Tuning a nanobody against a DUF1844 domain-containing protein

The starting design is a nanobody that sits against a mostly helical surface of a DUF1844 domain-containing protein from a Candidatus Bathyarchaeota archaeon. Every structure and binding change here comes from computation, and none has been observed in an experiment.

Target sequence: MSDEFQQIDLLDLEIEEIFRFFIGLTSNKALQYLGISLKEGETVEKDLVRSRLAIDITDYLVKKMDPYLEDEEETHLKQMVSNLQFTYFRESN

Starting nanobody: QVQLQESGGGLVQPGGSLRLSCAASGTFFELFLMGWYRQAPGKERELVASILTQGDTNYAESVEGRFTISRDNVKNTLYLQMNSLKPEDTAMYYCRDYTTRSWGQGTQVTVSS

Predicted structure:
Amino acid sequence: MSDEFQQIDLLDLEIEEIFRFFIGLTSNKALQYLGISLKEGETVEKDLVRSRLAIDITDYLVKKMDPYLEDEEETHLKQMVSNLQFTYFRESN
Amino acid sequence: QVQLQESGGGLVQPGGSLRLSCAASGTFFELFLMGWYRQAPGKERELVASILTQGDTNYAESVEGRFTISRDNVKNTLYLQMNSLKPEDTAMYYCRDYTTRSWGQGTQVTVSS
Repeated sequence: MSDEFQQIDLLDLEIEEIFRFFIGLTSNKALQYLGISLKEGETVEKDLVRSRLAIDITDYLVKKMDPYLEDEEETHLKQMVSNLQFTYFRESN
Repeated sequence: QVQLQESGGGLVQPGGSLRLSCAASGTFFELFLMGWYRQAPGKERELVASILTQGDTNYAESVEGRFTISRDNVKNTLYLQMNSLKPEDTAMYYCRDYTTRSWGQGTQVTVSS
């Protein structure tokens, strides 16, 4: 019963779970740097330099995590990286 | 660790609709990629749809155009709107969080006249 509501610390996770969290965080930051608001009331400004950094790191993490990802997860995450890269290209040209 | 609780399953006639919900709790951080899976009797568990926190979706071909995955990031709740239901959609439906690799308990959907 009480175990259902345990709040977990990031240091309680295994390294591949931590990297899954990082993939989510860096991809969301990439969107923010592309000028896309992810939260109500959030003001975002484009920063293509930081967007490129966030996208490149996200891509690297997804590739390194490949042996740990489930097939459907891998497919969706690679689609997400491709979408970020396409959006960056469009915004930078 | 992460608690996933599905609801909204039931018995429905062909052509009908159902809306599934999955409430997530037990973490202070966002669950970036989540999905719905289903398992029919005698079959393997299969992906139905998945969604990122920012709304990018992926669908199995068999449900595309009929099912809609969505999420409420404030409530930390995942949804599956199922329209134009067919007997082939009869299955136990499971919520999945990929970050912690957690499953919910499942909710039964039965499509039958």

Numbering runs sequentially along each chain, without an antibody scheme. In the binder's CDR1, Phe29 lies against target Ile8, Leu10 and Phe21, while Phe32 covers target Gly24, Leu77 and Met80. CDR2 gathers around target His76 and hydrogen bonds to target Asn28. CDR3 forms salt bridges to target Glu17 and Glu70, and framework Tyr37 hydrogen bonds to target Glu72.

Every substitution is in the binder. Each mutant is made from, and compared with, the working design, meaning the best so far.

1. Q: Does R101N leave the predicted affinity intact? A: No, it drops sharply. Arg101 forms a salt bridge with target Glu17, despite lying near the like charge of target Arg20. With the shorter, neutral asparagine, the complex cannot be modelled reliably. Losing the salt bridge is a plausible cause, and arginine stays.

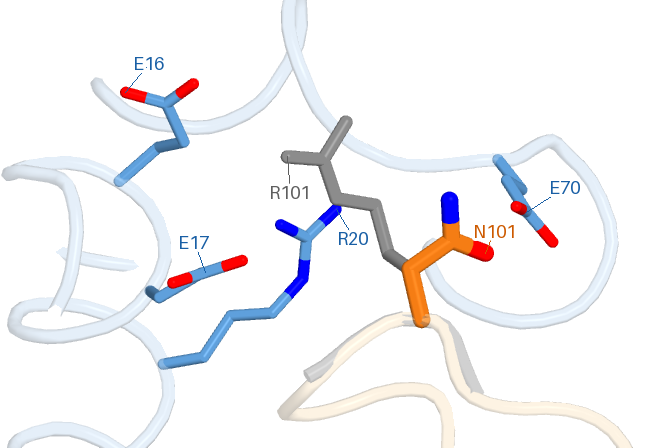
R101N (old side chain gray, new orange), laid onto the earlier pose near target Glu17 and Arg20 (blue). The close-ups each come from a single predicted structure, whose polar contacts are dashed; the description keeps to bonds found in a majority of the models.

2. Q: True or false: the N58S mutant is predicted to bind less tightly than the working design. A: True, it is expected to bind less tightly. Both asparagine and serine touch target His76, so the contacts do not explain the loss. Serine may simply cover less surface, and it is not kept.

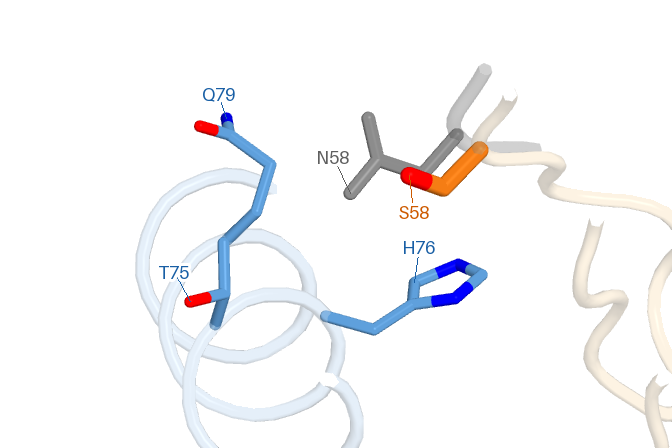
N58S beside target Thr75, His76 and Gln79.

3. Q: With F29L, does the modelled binder become less sticky toward the target? A: Yes, much less sticky. Phe29 fills a hydrophobic patch made by target Ile8, Leu10 and Phe21, whereas the leucine mutant finds no dependable binding position. In this pose, a broad aromatic ring seems to supply something a smaller aliphatic group cannot. Phe29 stays.

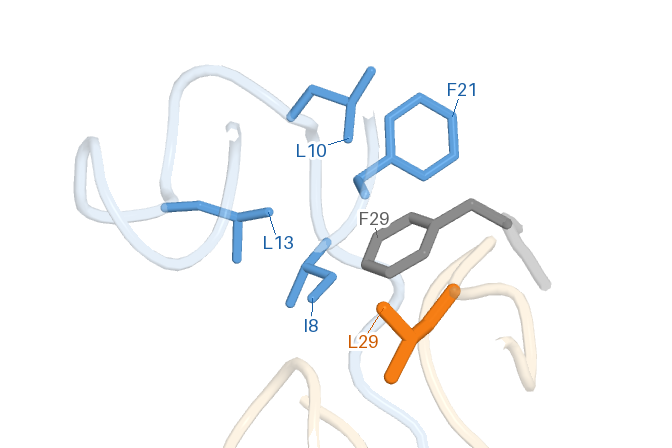
F29L, laid onto the earlier pose near target Ile8, Leu10 and Phe21.

4. Q: Does F32I sacrifice predicted binding strength? A: Yes, a great deal. Isoleucine still touches target Gly24 and Met80 but misses Leu77. Binder Leu33 also loses target Leu77, and the hydrogen bonds from binder Thr53 to target Asn28 and from the binder's Asp56 backbone to target His76 disappear. As the loops sit here, the ring appears to support its neighbors, so the mutant is set aside.

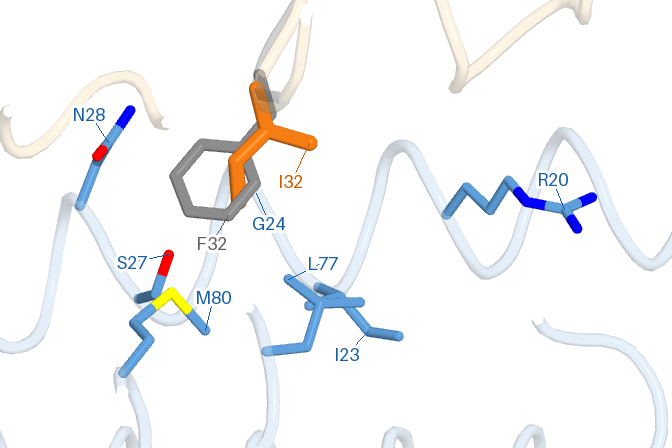
F32I among target Gly24, Asn28, Leu77 and Met80.

5. Q: Is the predicted effect of F29M+F32R on affinity enhancing, neutral or detrimental? A: Strongly detrimental. Both rings leave their largely nonpolar sites, and no trustworthy complex emerges. Methionine is more flexible than phenylalanine, and arginine brings a charge that is costly to bury. Either could be responsible, and neither is kept.

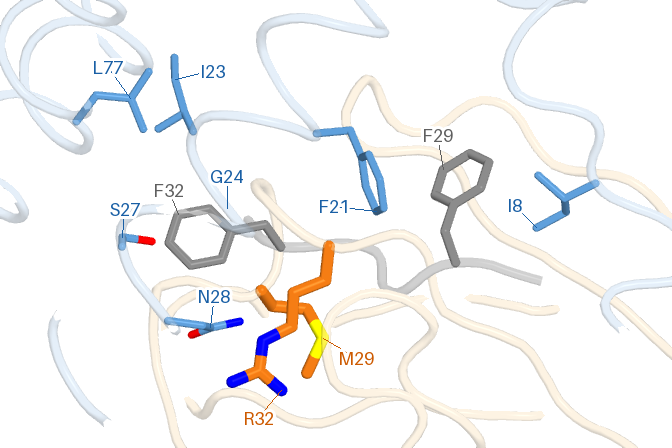
F29M+F32R near target Ile8, Phe21, Gly24 and Leu77.

6. Q: Does T53N+N58L leave the computed affinity intact? A: It does more than that: affinity increases. Asn53 keeps the hydrogen bond that threonine makes to target Asn28, while Leu58 extends the contact with target His76 to Thr75. Binder Asp56 gains a hydrogen bond to target Gln79, though binder Phe32 loses target Leu77. Added nonpolar coverage may help, but the credit cannot be divided between the substitutions. This mutant becomes the working design.

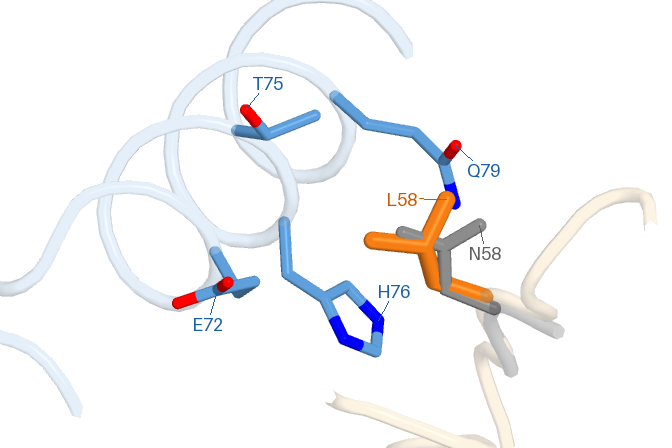
N58L beside target Glu72, Thr75, His76 and Gln79.

7. Q: True or false: F29H+L52F is predicted to bind less tightly than the working design. A: True, and by a wide margin. The more polar His29 gives up phenylalanine's contact with target Phe21. Phe52 adds target Leu77 to leucine's contacts with His76 and Met80, while binder Phe32 moves from target Ile23 and Met80 toward Phe21, Leu25 and Asn28. Lost hydrophobic contact or crowding could explain the result, and the pair is dropped.

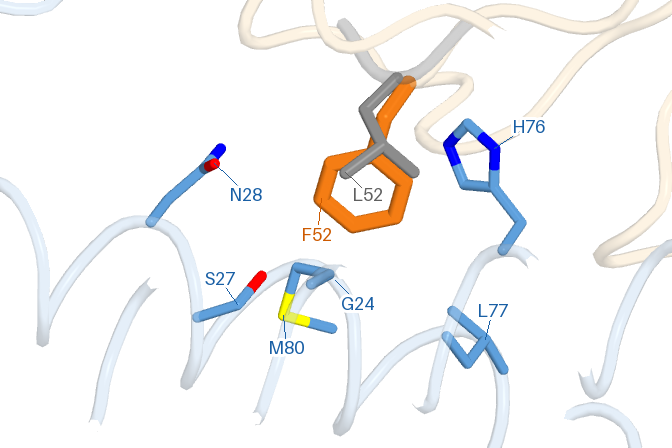
L52F near target His76, Leu77 and Met80.

8. Q: With G26Y+L58F, is the binder expected to become less sticky? A: Yes, less sticky. Tyr26 reaches target Gln6 and Ile8, where glycine has no lasting contact, but Phe58 keeps only target His76 and loses Thr75. The pose shifts, bringing the binder's N-terminal strand against target Gln6 and Ile8 and taking binder Phe29 off target Phe21. The new contacts apparently fail to repay the losses, so neither substitution is kept.

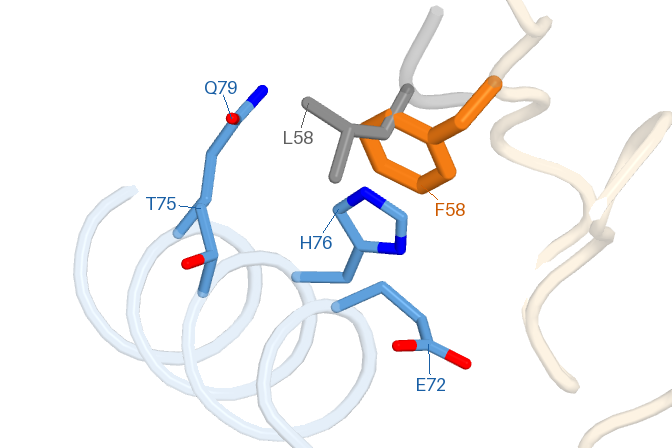
L58F beside target Thr75 and His76.

9. Q: Does L52D sacrifice predicted binding strength? A: No, strength improves. Aspartate keeps leucine's contact with target His76 and gives up Met80. The pose shifts: binder Phe28 takes over from Phe29 on target Phe21, and binder Leu31 settles against target Gly24 and Leu25. A short polar group may suit the histidine, but no salt bridge is seen, and the gain may come from reseating CDR1. Asp52 joins the working design.

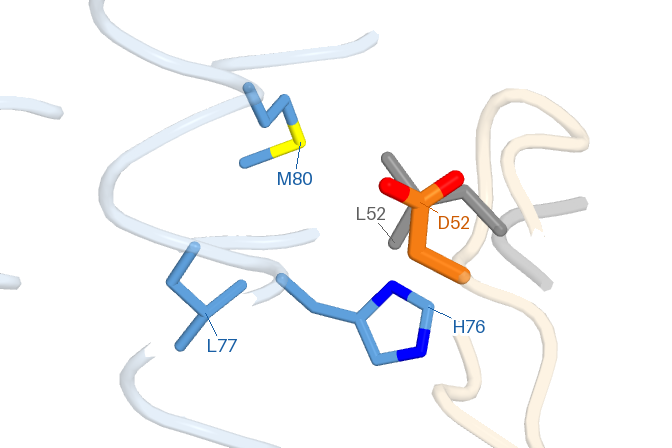
L52D near target His76, Leu77 and Met80.

10. Q: How would you classify the predicted effect of Y98N: enhancing, neutral or detrimental? A: Severely detrimental. Tyr98 lies along target Glu70, Glu72 and Glu73 and hydrogen bonds to Glu72. Asparagine only grazes target Arg20, Glu70 and Glu73. This acidic patch seems to need tyrosine's reach, with a ring to cover the side chains and a hydroxyl to meet a carboxylate. Tyr98 stays.

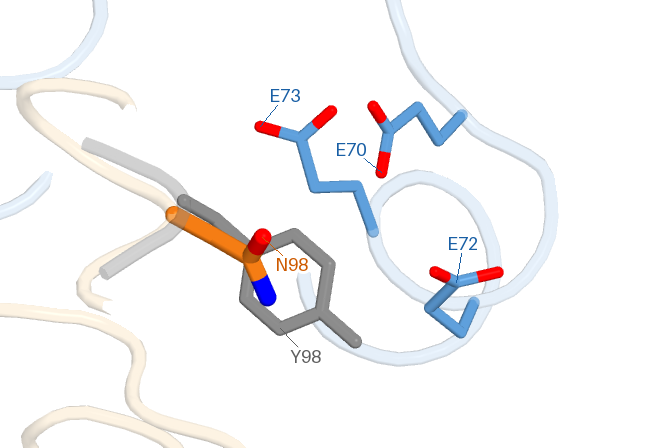
Y98N facing target Glu70, Glu72 and Glu73.

11. Q: Does T100A leave the modelled affinity intact? A: No, it falls steeply. Thr100 rests against target Phe21, and alanine makes no consistent contact. The penalty is large for so small a change, so threonine's branched side chain may also help shape CDR3. It is retained.

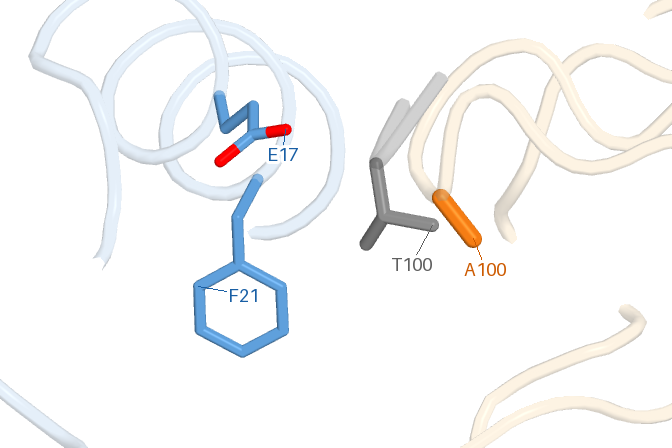
T100A near target Glu17 and Phe21.

12. Q: True or false: L33A+D52Y is predicted to bind less tightly than the working design. A: True, far less tightly. Alanine loses all of Leu33's contact with target Glu73, His76 and Leu77. Tyr52 touches target Leu77 as well as His76, but binder Ser50 loses its hydrogen bond to that histidine and binder Leu31 leaves target Gly24 and Leu25. A cavity at 33 and extra bulk at 52 are both possible causes, and the pair is discarded.

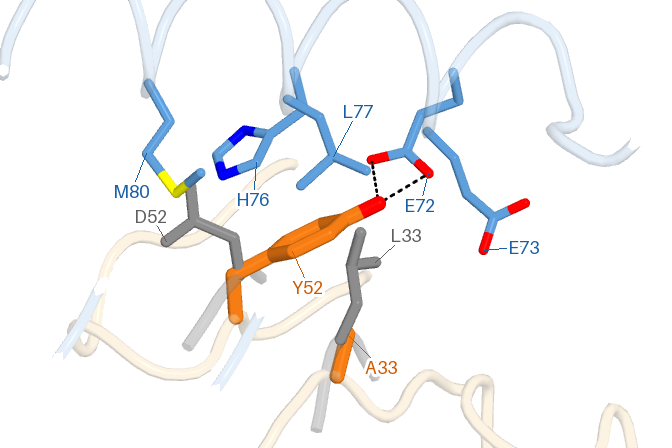
L33A+D52Y near target Glu73, His76 and Leu77.

13. Q: With L31I+N53D, does the binder become less sticky in the model? A: Yes, far less sticky. Ile31 loses leucine's hold on target Gly24 and Leu25. In the current pose, Asn53 hydrogen bonds to target Ser27, Asn28 and the Gly24 backbone, whereas aspartate keeps only Asn28. That fits the chemistry, since a carboxylate cannot donate to a backbone carbonyl. Binder Gln54 also loses target Ser27 and Met80. The blame cannot be apportioned, and both substitutions are dropped.

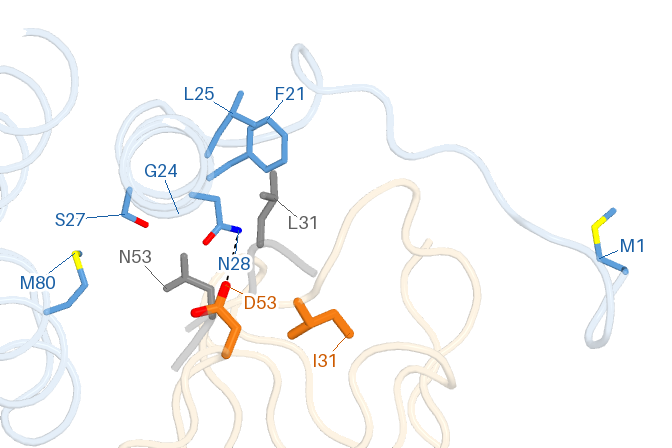
L31I+N53D near target Gly24, Leu25, Ser27 and Asn28.

14. Q: Does L58W+Y98N sacrifice computed binding strength? A: Yes, heavily. Trp58 keeps leucine's contacts with target Glu72 and His76 but loses Thr75. Asn98 again only brushes the acidic patch, and binder Tyr37 loses its hydrogen bond to target Glu72. Y98N alone already causes a large predicted loss, so we learn little about tryptophan except that it offers no rescue. The working design is unchanged.

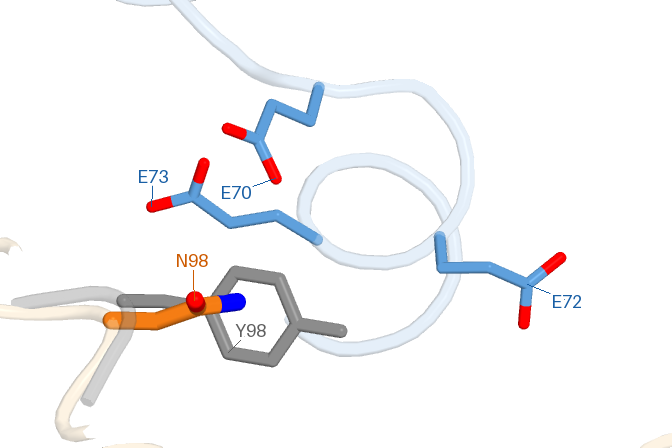
Y98N with target Glu70, Glu72 and Glu73.

15. Q: Is T99V predicted to be enhancing, neutral or detrimental? A: Roughly neutral. Valine has nearly the shape of threonine and touches the same target residues, Arg20 and Phe21. The hydroxyl therefore seems dispensable. With no clear gain, Thr99 stays.

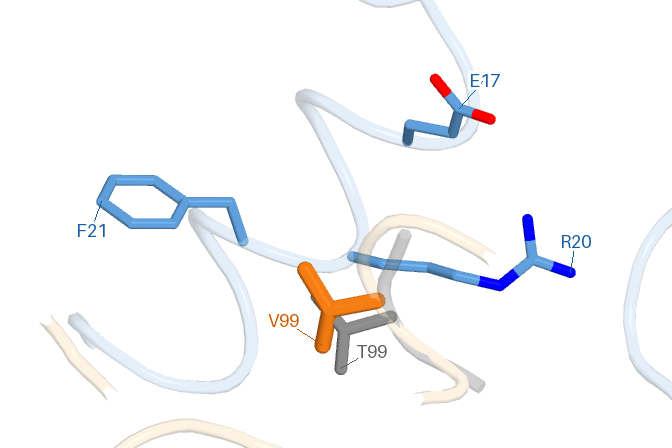
T99V beside target Arg20 and Phe21.

16. Q: Does F32I, made in the current working design, leave the predicted affinity intact? A: Affinity actually increases. Phenylalanine and isoleucine both touch target Phe21, and binder Leu33 loses target His76, so the contacts do not explain the gain. The setting differs from mutant 4, however: position 32 no longer covers target Gly24, Leu77 and Met80, and its new site may suit a more compact group. Ile32 enters the working design.

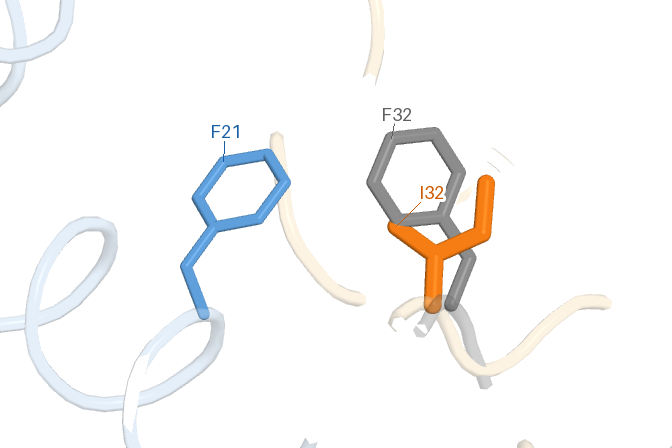
F32I beside target Phe21.

17. Q: True or false: F28Y+Q54Y is predicted to bind less tightly than the working design. A: False; predicted binding is roughly equal. Tyr28 keeps target Leu10 and Phe21 while trading Ile8 for Gln7. Tyr54 preserves glutamine's hydrogen bond to the target's Ser27 backbone and its contacts with target Leu31 and Met80, and also reaches Leu84. Both may be tolerated, or their effects may cancel. The pair is not carried forward.

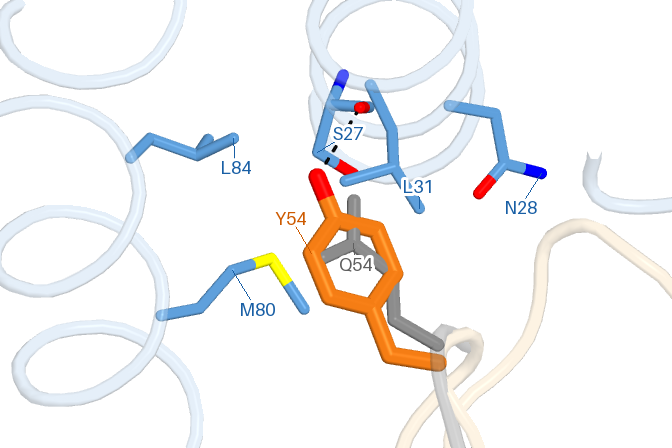
Q54Y near target Ser27, Leu31, Met80 and Leu84.

18. Q: With L58V+T99Y, is the binder predicted to become less sticky? A: Yes, less sticky. The shorter Val58 keeps target His76 but loses Glu72 and Thr75. Tyr99 stays on target Phe21 and trades Arg20 for Glu17, while binder Tyr98 loses its hydrogen bond to target Glu72. Either substitution could be loosening the grip around that glutamate, and neither is kept.

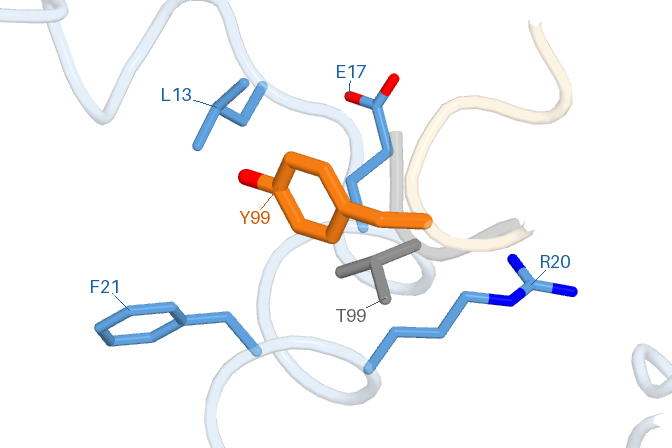
T99Y near target Glu17, Arg20 and Phe21.

The best design overall is mutant 16, which carries F32I+L52D+T53N+N58L. It is predicted to bind far better than the starting design, and its interface is modelled with confidence.

Final sequence: QVQLQESGGGLVQPGGSLRLSCAASGTFFELILMGWYRQAPGKERELVASIDNQGDTLYAESVEGRFTISRDNVKNTLYLQMNSLKPEDTAMYYCRDYTTRSWGQGTQVTVSS

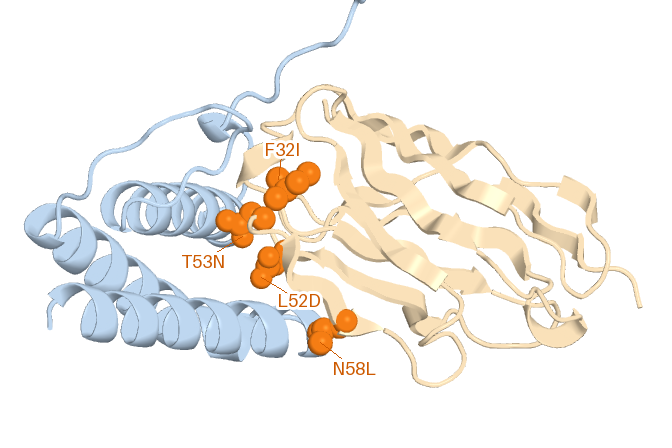
The final complex, with the target pale blue, the binder pale orange and the side chains that differ from the start as orange spheres.

So what does this target want? The predictions favor nonpolar coverage around target Phe21, supplied by binder Phe28, Leu31, Ile32, Thr99 and Thr100, with binder Leu33 against target Glu73 and Leu77. Position 99 accepts valine, but position 100 appears to need more than alanine. At the acidic patch, they favor Tyr98, alongside binder Tyr37 on target Glu72 and binder Arg96 on target Glu70.

In CDR2, the predictions favor a short aspartate at 52 beside target His76 and an amide at 53 that can both donate and accept hydrogen bonds along target Gly24, Ser27 and Asn28. At 58 they favor leucine, the only residue tried there that also reaches target Thr75. The evidence for Asn53 and Leu58 comes from paired substitutions.

The predictions argue against shrinking Tyr98 or Thr100 and, less directly, against trimming Leu33 or placing aromatic rings at 52 or 58. Replacing Phe29 or Arg101 is costly in the starting pose, although the final model shows neither Phe29's contacts nor Arg101's salt bridge. As F32I shows, the side chain a position prefers can change once the binder sits differently.